Reshaping a minibinder for a winged helix protein

The target is a winged helix DNA-binding protein from Alphaproteobacteria, possibly a single domain of it: MTTTSDGEALSDNPVTGTLHTVTKEYFDLTRLIERLHRRLLDVVRNELINNGINQVNAVQAMLLANIGEEEIVIRDLTSRGYYLGSNVSYNIKKLVDLGFLTQTRAPHDKRSFTICLTDKGKQVSELIGTLQGQLAERFVGEIVDVDEVKAGTKLLRRLERSYTDYIDFGDL

The starting design is a 63-residue minibinder: SNYPETLEEAKSGFELLLEQYEYYIENFDPDDDEEDIRKFDKFFKEEFEQFGRNFIYFALYKN

Predicted starting complex, target first:
């Protein structure tokens, strides 16, 4: 068998074997997504350490990078990105107290607060942005090509939409 | 990592959540857009549940 490095064996039952193979490939993909997320956080943690930044962890730094120049209404944090997964208010409070974020009453939404970066938060956001740019430059064209990146992005965006629909409406 | 590691950190985060919730309740309008109400309800439900888990953890294992 001259397949990928996994060397996967096929079942003798064509119908069952096809379903089994599809299920295995899906499981392998979901495990890879989890591992890549952890590896990305490890990369970010190393960058923070190398720059002497010890007040925030990798997840918090990614949140700062994802906010960028935006003003984000708090209600949208859960639906937009699960930037933190959980403990959103704890992490926002910590980042406000440390001077990375400000929280103010939203000028156009009487029911909420908005969050935006301070200058200190922007420094971390720019550090992570620069790192991501350097990694993209190194990886795209040498390890993967741009069409592979586009195809992967399309796949992941479809799965994200499918999961969101499943959580919200798909099995209701 | 992104969980409070001490009771004081948990209290500090909970105080912010309460401020956010009190502001939302004070300005609540049941005739507002149903999707926006659903987003706020989901946000507060998930956050209060997480702090409940955090406080139970400290009561059982860190006191």
């Amino acid at each position: 068998m001259t397949t990928t490095s996994d060397g996967e064996a096929l079942s003798d039952n064509p119908v069952t074997g096809t379903l089994h193979t599809v299920t295995k490939e899906y499981f392998d993909l979901t495990r890879l997504i989890e591992r890549l997320h952890r590896r990305l956080l490890d990369v970010v943690r190393n960058e923070l350490i190398n720059n002497g930044i010890n007040q925030v962890n990798a997840v918090q730094a990614m949140l700062l990078a994802n906010i960028g120049e935006e003003e984000i209404v708090i209600r949208d944090l859960t639906s937009r990105g699960y930037y933190l997964g959980s403990n959103v208010s704890y992490n926002i409070k910590k980042l406000v107290d440390l001077g990375f974020l400000t929280q103010t009453r939203a000028p156009h939404d009487k029911r909420s607060f908005t969050i935006c970066l301070t200058d200190k938060g922007k420094q971390v956001s720019e550090l992570i942005g620069t790192l991501q740019g350097q990694l993209a430059e190194r990886f795209v064209g040498e390890i993967v090509d741009v069409d592979e990146v586009k195809a992967g992005t399309k796949l992941l965006r479809r799965l994200e939409r499918s999961y969101t629909d499943y959580i919200d409406f798909g099995d209701l | 990592s992104n969980y409070p590691e001490t009771l004081e950190e948990a209290k500090s985060g909970f105080e912010l959540l309460l401020e956010q919730y009190e502001y939302y309740i004070e300005n609540f309008d049941p005739d507002d857009d149903e999707e926006d109400i659903r987003k706020f309800d989901k946000f507060f439900k998930e956050e209060f549940e997480q702090f409940g888990r955090n406080f139970i953890y400290f009561a059982l294992y860190k006191n």

The site includes the target's helical residues I74, R75 and V88 to K93, the loop around S86 and N87, and a stretch from Q103 to F113 whose strands flank a loop bearing K110 and R111. The binder meets it with two helices and its N-terminal loop. Every structure and binding effect described here is computed, and none is measured.

The first variant, F40S, ranks higher than the start. In the binder's second helix, F40 lies against the target's R75, R111 and S112. Serine gives up that packing and hydrogen bonds to R75, while the binder's F43 also settles against that arginine. A small polar group may suit this charged patch better than a bulky ring. F40S becomes the running best.

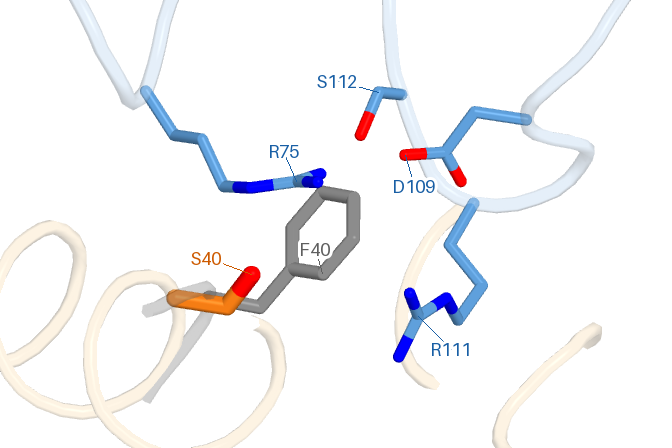
F40S near R75, R111 and S112, with the old side chain gray, the new one orange and target residues blue. Here and below, any dashes link polar atoms that lie close in one sampled model; some don't hold up in repeat predictions, and the text doesn't count them.

With N2D, computed binding goes down. In the binder's N-terminal loop, N2 hydrogen bonds to the target's N57 and, through its own backbone, to N87 and N91. Aspartate keeps only the N91 link. Contacts also shift far from the change, so the cause is hard to place, and N2 stays.

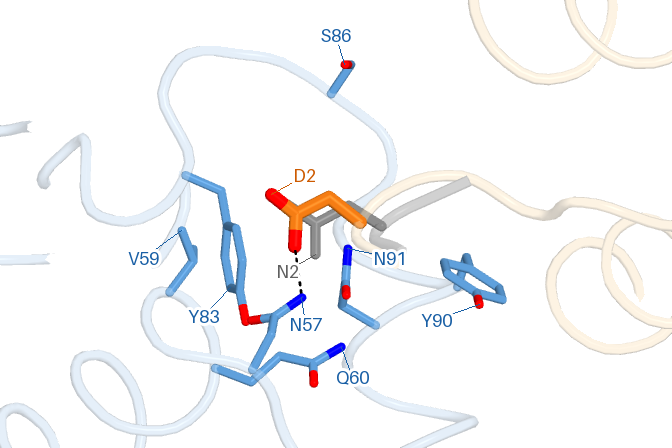
N2D with target residues including N57, S86 and N91.

F43W ranks lower than the running best. F43, in the second helix, rests on the target's I74, R75 and V88, a largely greasy surface. With tryptophan, the prediction finds no reliable placement for the binder, leaving no new contacts to explain the drop. The change is set aside.

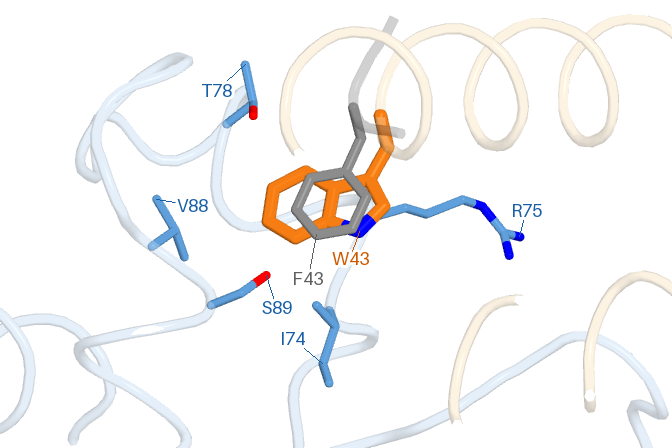
F43W beside the target's I74, R75 and V88.

L16F leaves computed binding about level. From the first helix, leucine touches the target's S89, I92 and K93, and phenylalanine extends that reach to I74 and Q103. The wider coverage brings no net gain, perhaps because the binder's N2 loses its bond to N87 and its R38 loses a salt bridge to D168. F40S remains the running best.

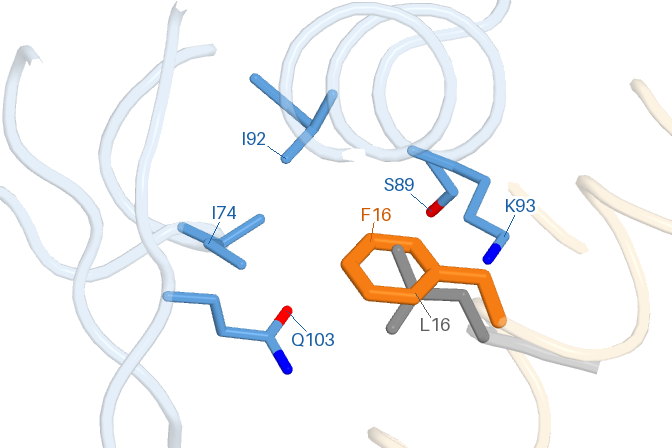
L16F among the target's I74, S89, I92, K93 and Q103.

For L17Q+E47R, the ranking falls far, and the complex cannot be modelled with confidence. The binder's L17 only grazes the target's S89. E47, in the second helix, lies against V88 and hydrogen bonds to the backbone of V88 and S89, as well as to the S89 side chain. Replacing that acid with a long, positive arginine is the likelier problem, though the pair does not separate the two changes.

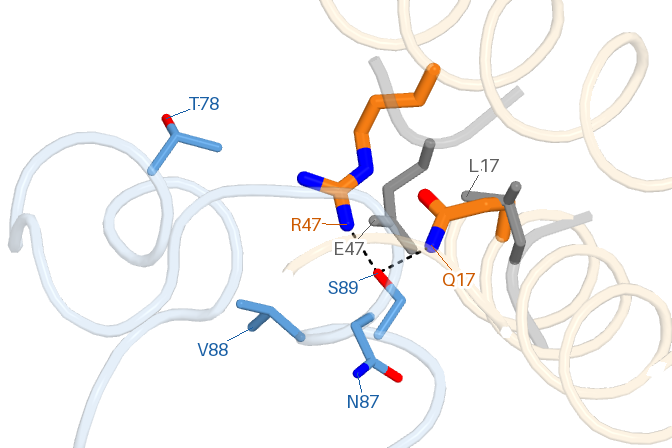
L17Q+E47R near the target's N87, V88 and S89.

L16F+Q20M ranks far higher. F16 again covers the target's I74, S89, I92, K93 and Q103, and now reaches F113 too. One helical turn along, M20 lies on I74 and F113, just as glutamine did, but offers a flexible nonpolar chain in place of an amide. That plausibly suits these hydrophobic partners better. Since L16F alone made little difference, the gain points to methionine, either by itself or together with the ring. Both changes join F40S in the running best.

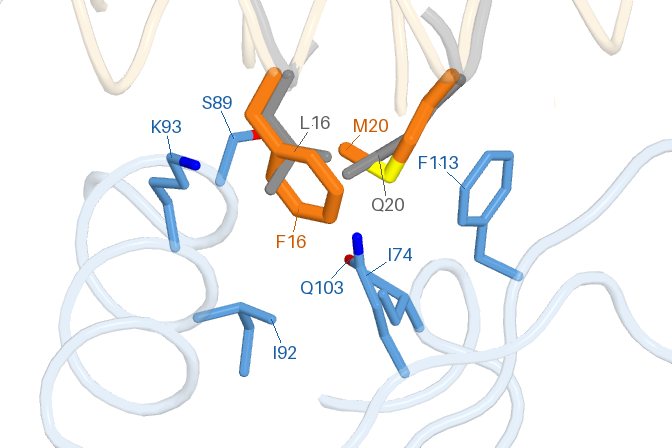
L16F+Q20M with target residues including I74, I92 and F113.

E47Q sends computed binding far down. Glutamine keeps the glutamate's contacts with the target's V88 and S89 and even adds a hydrogen bond to the S86 backbone, although the binder's N2 lets go of N57 and N91. The local contacts hardly explain so large a fall. Charge may be the answer, as a carboxylate generally accepts hydrogen bonds from backbone NH groups more strongly than a neutral amide does. E47 is retained.

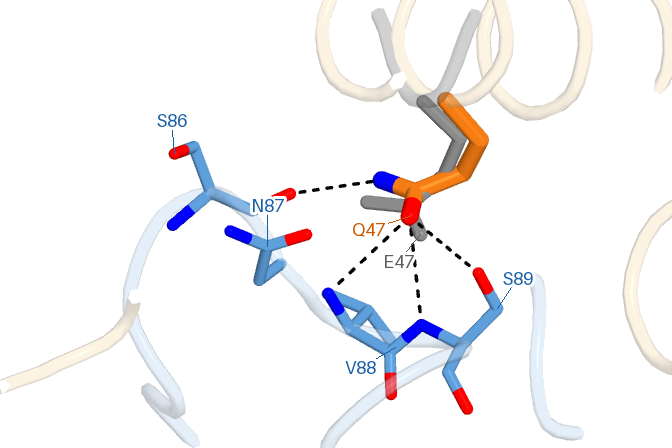
E47Q beside the target's S86, N87, V88 and S89.

Y23S ranks about the same as the running best. The tyrosine, in the first helix, spreads across the target's R105 and K110 to F113, and hydrogen bonds to the K110 backbone. Serine retains that bond and the F113 contact, and adds a hydrogen bond to R105. Polar contacts seem able to make up for the missing ring, but with nothing gained, Y23 stays.

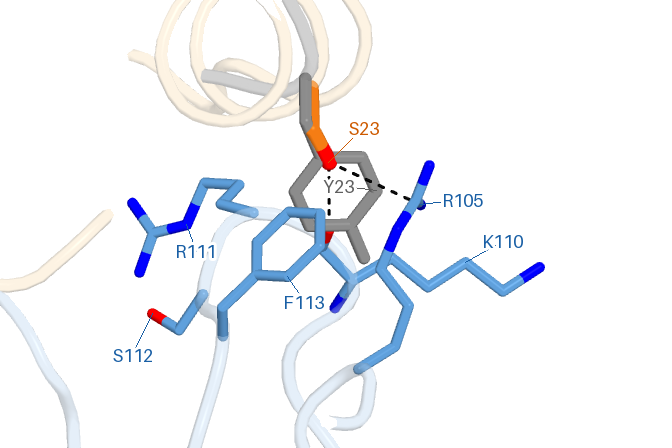
Y23S next to the target's R105 and K110 to F113.

At the neighboring position, Y24I ranks lower. Both side chains touch the target's R111, but with isoleucine the first helix loses contacts elsewhere: F16 with F113, M20 with I74, and Y23 with R111. Tyrosine's broad face may be a better partner for arginine, helping to seat the whole helix.

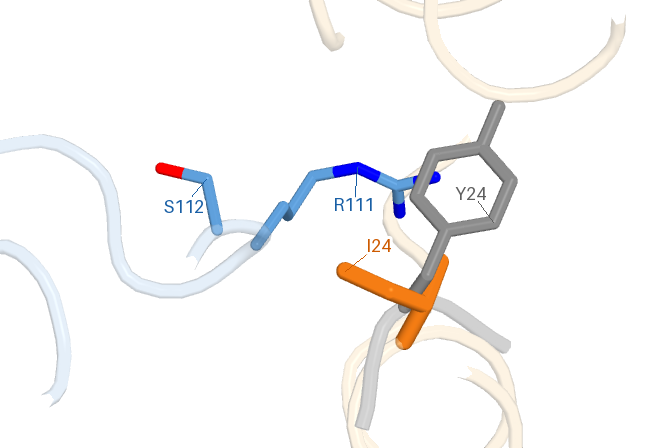
Y24I beside the target's R111 and S112.

With Y24H, computed binding goes down sharply. The binder adopts a different pose, in which histidine hydrogen bonds to the backbone of the target's S86 instead of resting on R111. A smaller, more polar ring is apparently no substitute for tyrosine, and the running best keeps Y24.

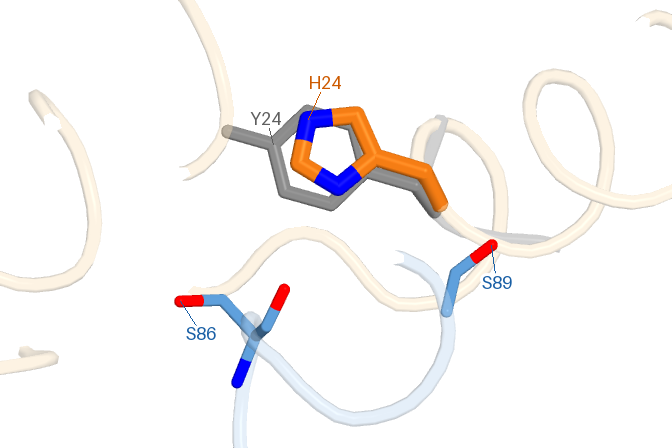
Y24H near the target's S86 and S89, with the old binder laid onto the new pose.

F16Y makes little difference to the ranking. Tyrosine holds on to the target's S89, I92 and K93 and forms a hydrogen bond to Q103, but no longer lies against I74 or F113. The polar gain and the nonpolar loss may roughly cancel. F16 remains.

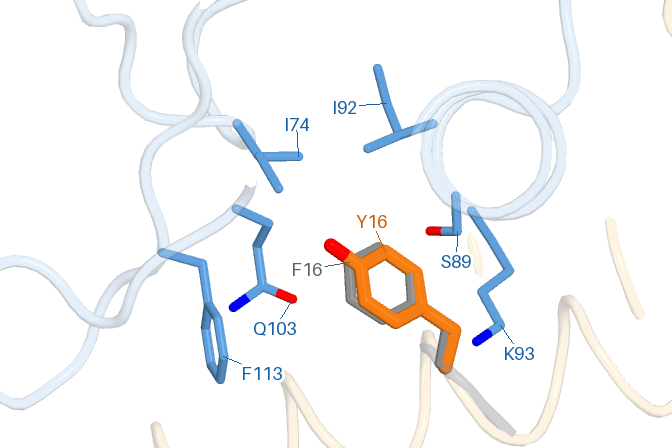
F16Y with target residues including I92, K93, Q103 and F113.

For N2Q, computed binding holds about steady. The longer amide trades a hydrogen bond to the target's N57 for one to the S86 backbone, and touches G85 as well as V59. The backbone link to N91 survives. This end of the binder seems able to find alternative partners, and the change is not kept.

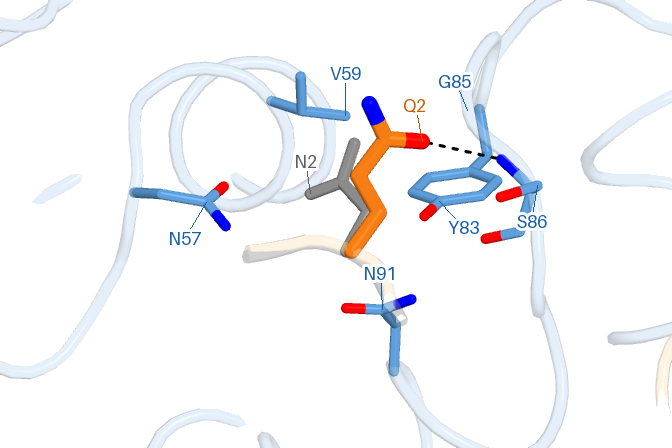
N2Q among the target's N57, V59, G85, S86 and N91.

Y3W+E47H ranks far lower, with the binder in another pose. Y3, in the N-terminal loop, only brushes the target's N87 and Y90, and tryptophan finds no lasting partner. H47 leaves V88 and S89 and hydrogen bonds to D97. The tryptophan cannot be ruled out as a cause, but the result fits the earlier signs that position 47 needs its acid.

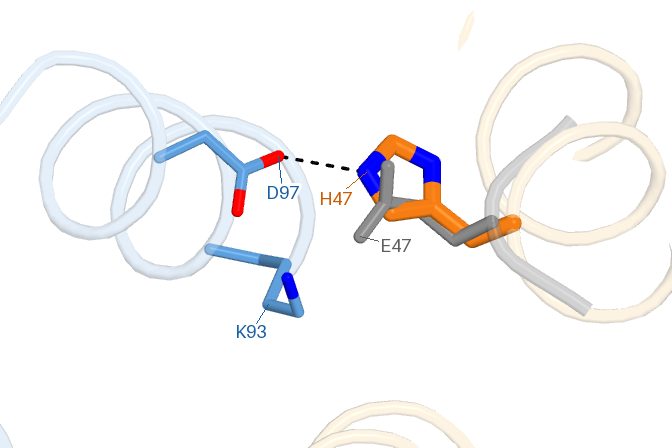
E47H near the target's K93 and D97, with the old binder laid onto the new pose.

F43W, now made with F16 and M20 in place, ranks higher. Tryptophan covers the same target residues as phenylalanine, I74, R75 and V88, while the binder's S40 and F44 close in on R75 and S40 regains a hydrogen bond to it. The same change ranked lower before L16F+Q20M. Because F16, M20 and W43 all meet I74, the revised first helix may steady a pose in which the larger ring is useful. W43 enters the running best.

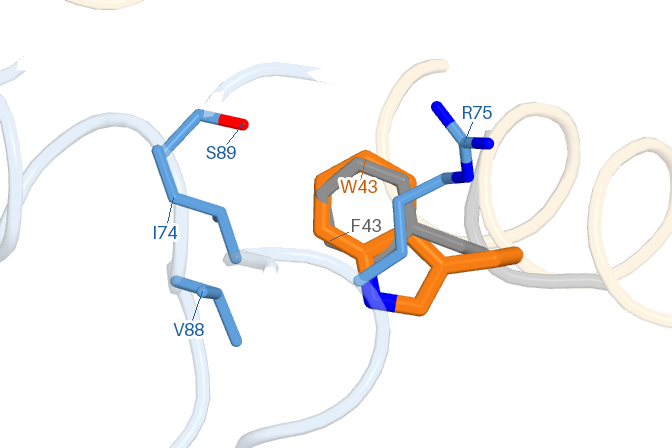
F43W against the target's I74, R75, V88 and S89.

N2D+Y3G leaves the ranking essentially unchanged. D2 gives up the target's N57 for hydrogen bonds to S86 and N87 and keeps the backbone bond to N91. Glycine removes a side chain that was scarcely engaged. Its flexibility might help aspartate find these partners, but the rest of the binder has also changed since N2D was tried alone. Neither change is carried forward.

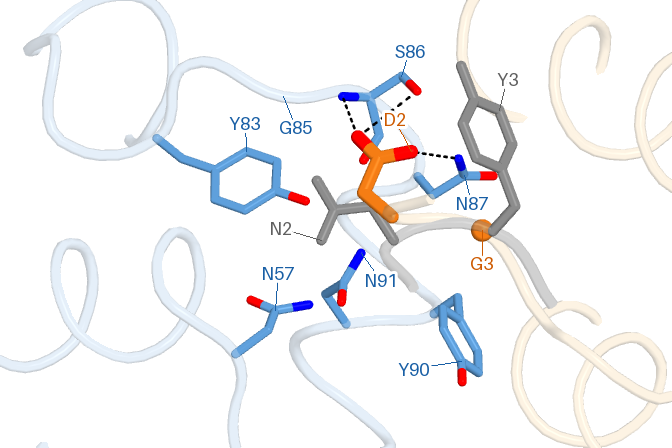
N2D+Y3G with target residues including N57, S86, N87 and N91.

With Y23F+N54Q, computed binding goes far down, and no dependable pose emerges. Phenylalanine lacks the hydroxyl that presumably lets both tyrosine and serine bond to the backbone of the target's K110. Glutamine lengthens N54, a second-helix residue that hydrogen bonds to N87. Either change, or both, could be responsible.

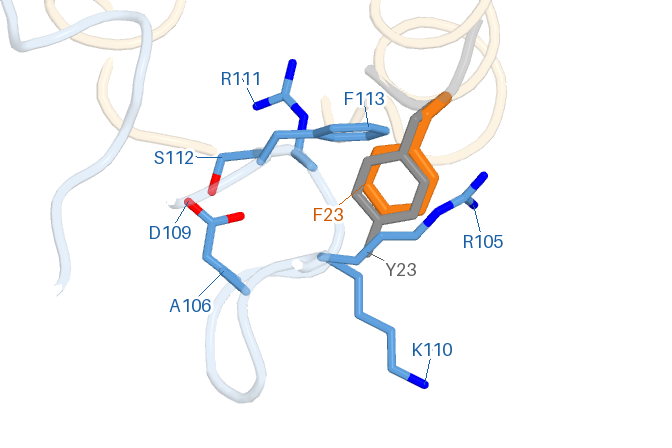
Y23F near R105 and K110 to F113, with the variant laid onto the earlier design's pose.

The best design overall is L16F+Q20M+F40S+F43W, which ranks far higher than the start and has a confidently predicted interface: SNYPETLEEAKSGFEFLLEMYEYYIENFDPDDDEEDIRKSDKWFKEEFEQFGRNFIYFALYKN

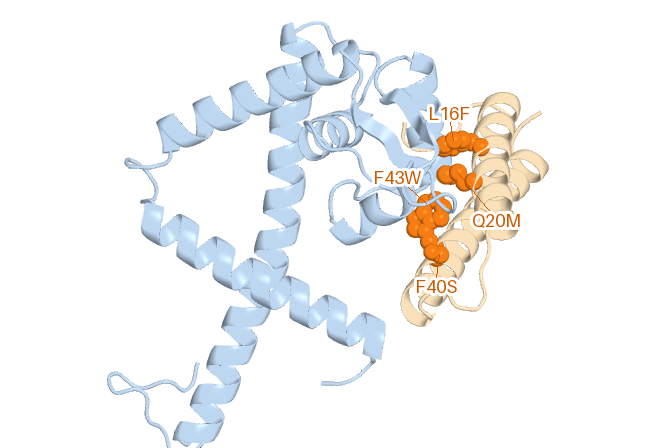
The final complex, with the target pale blue, the binder pale orange and the side chains that differ from the start as orange spheres.

Against this target, the predictions favor a nonpolar center over I74, V88, I92 and F113. The binder supplies it with an aromatic ring at 16, methionine at 20 and, once those are present, tryptophan at 43. Beside the target's R75, a small polar serine at 40 is preferred to phenylalanine.

Around that center, the predictions favor glutamate at 47 for the backbone of the target's V88 and S89, and tyrosine at 24 for R111. Position 23 accepts tyrosine or serine, both of which bond to the K110 backbone, while positions 2 and 3 offer no gain among the changes tried. The things to avoid are removing the charge at 47, putting isoleucine or histidine at 24, and combining Y23F with N54Q.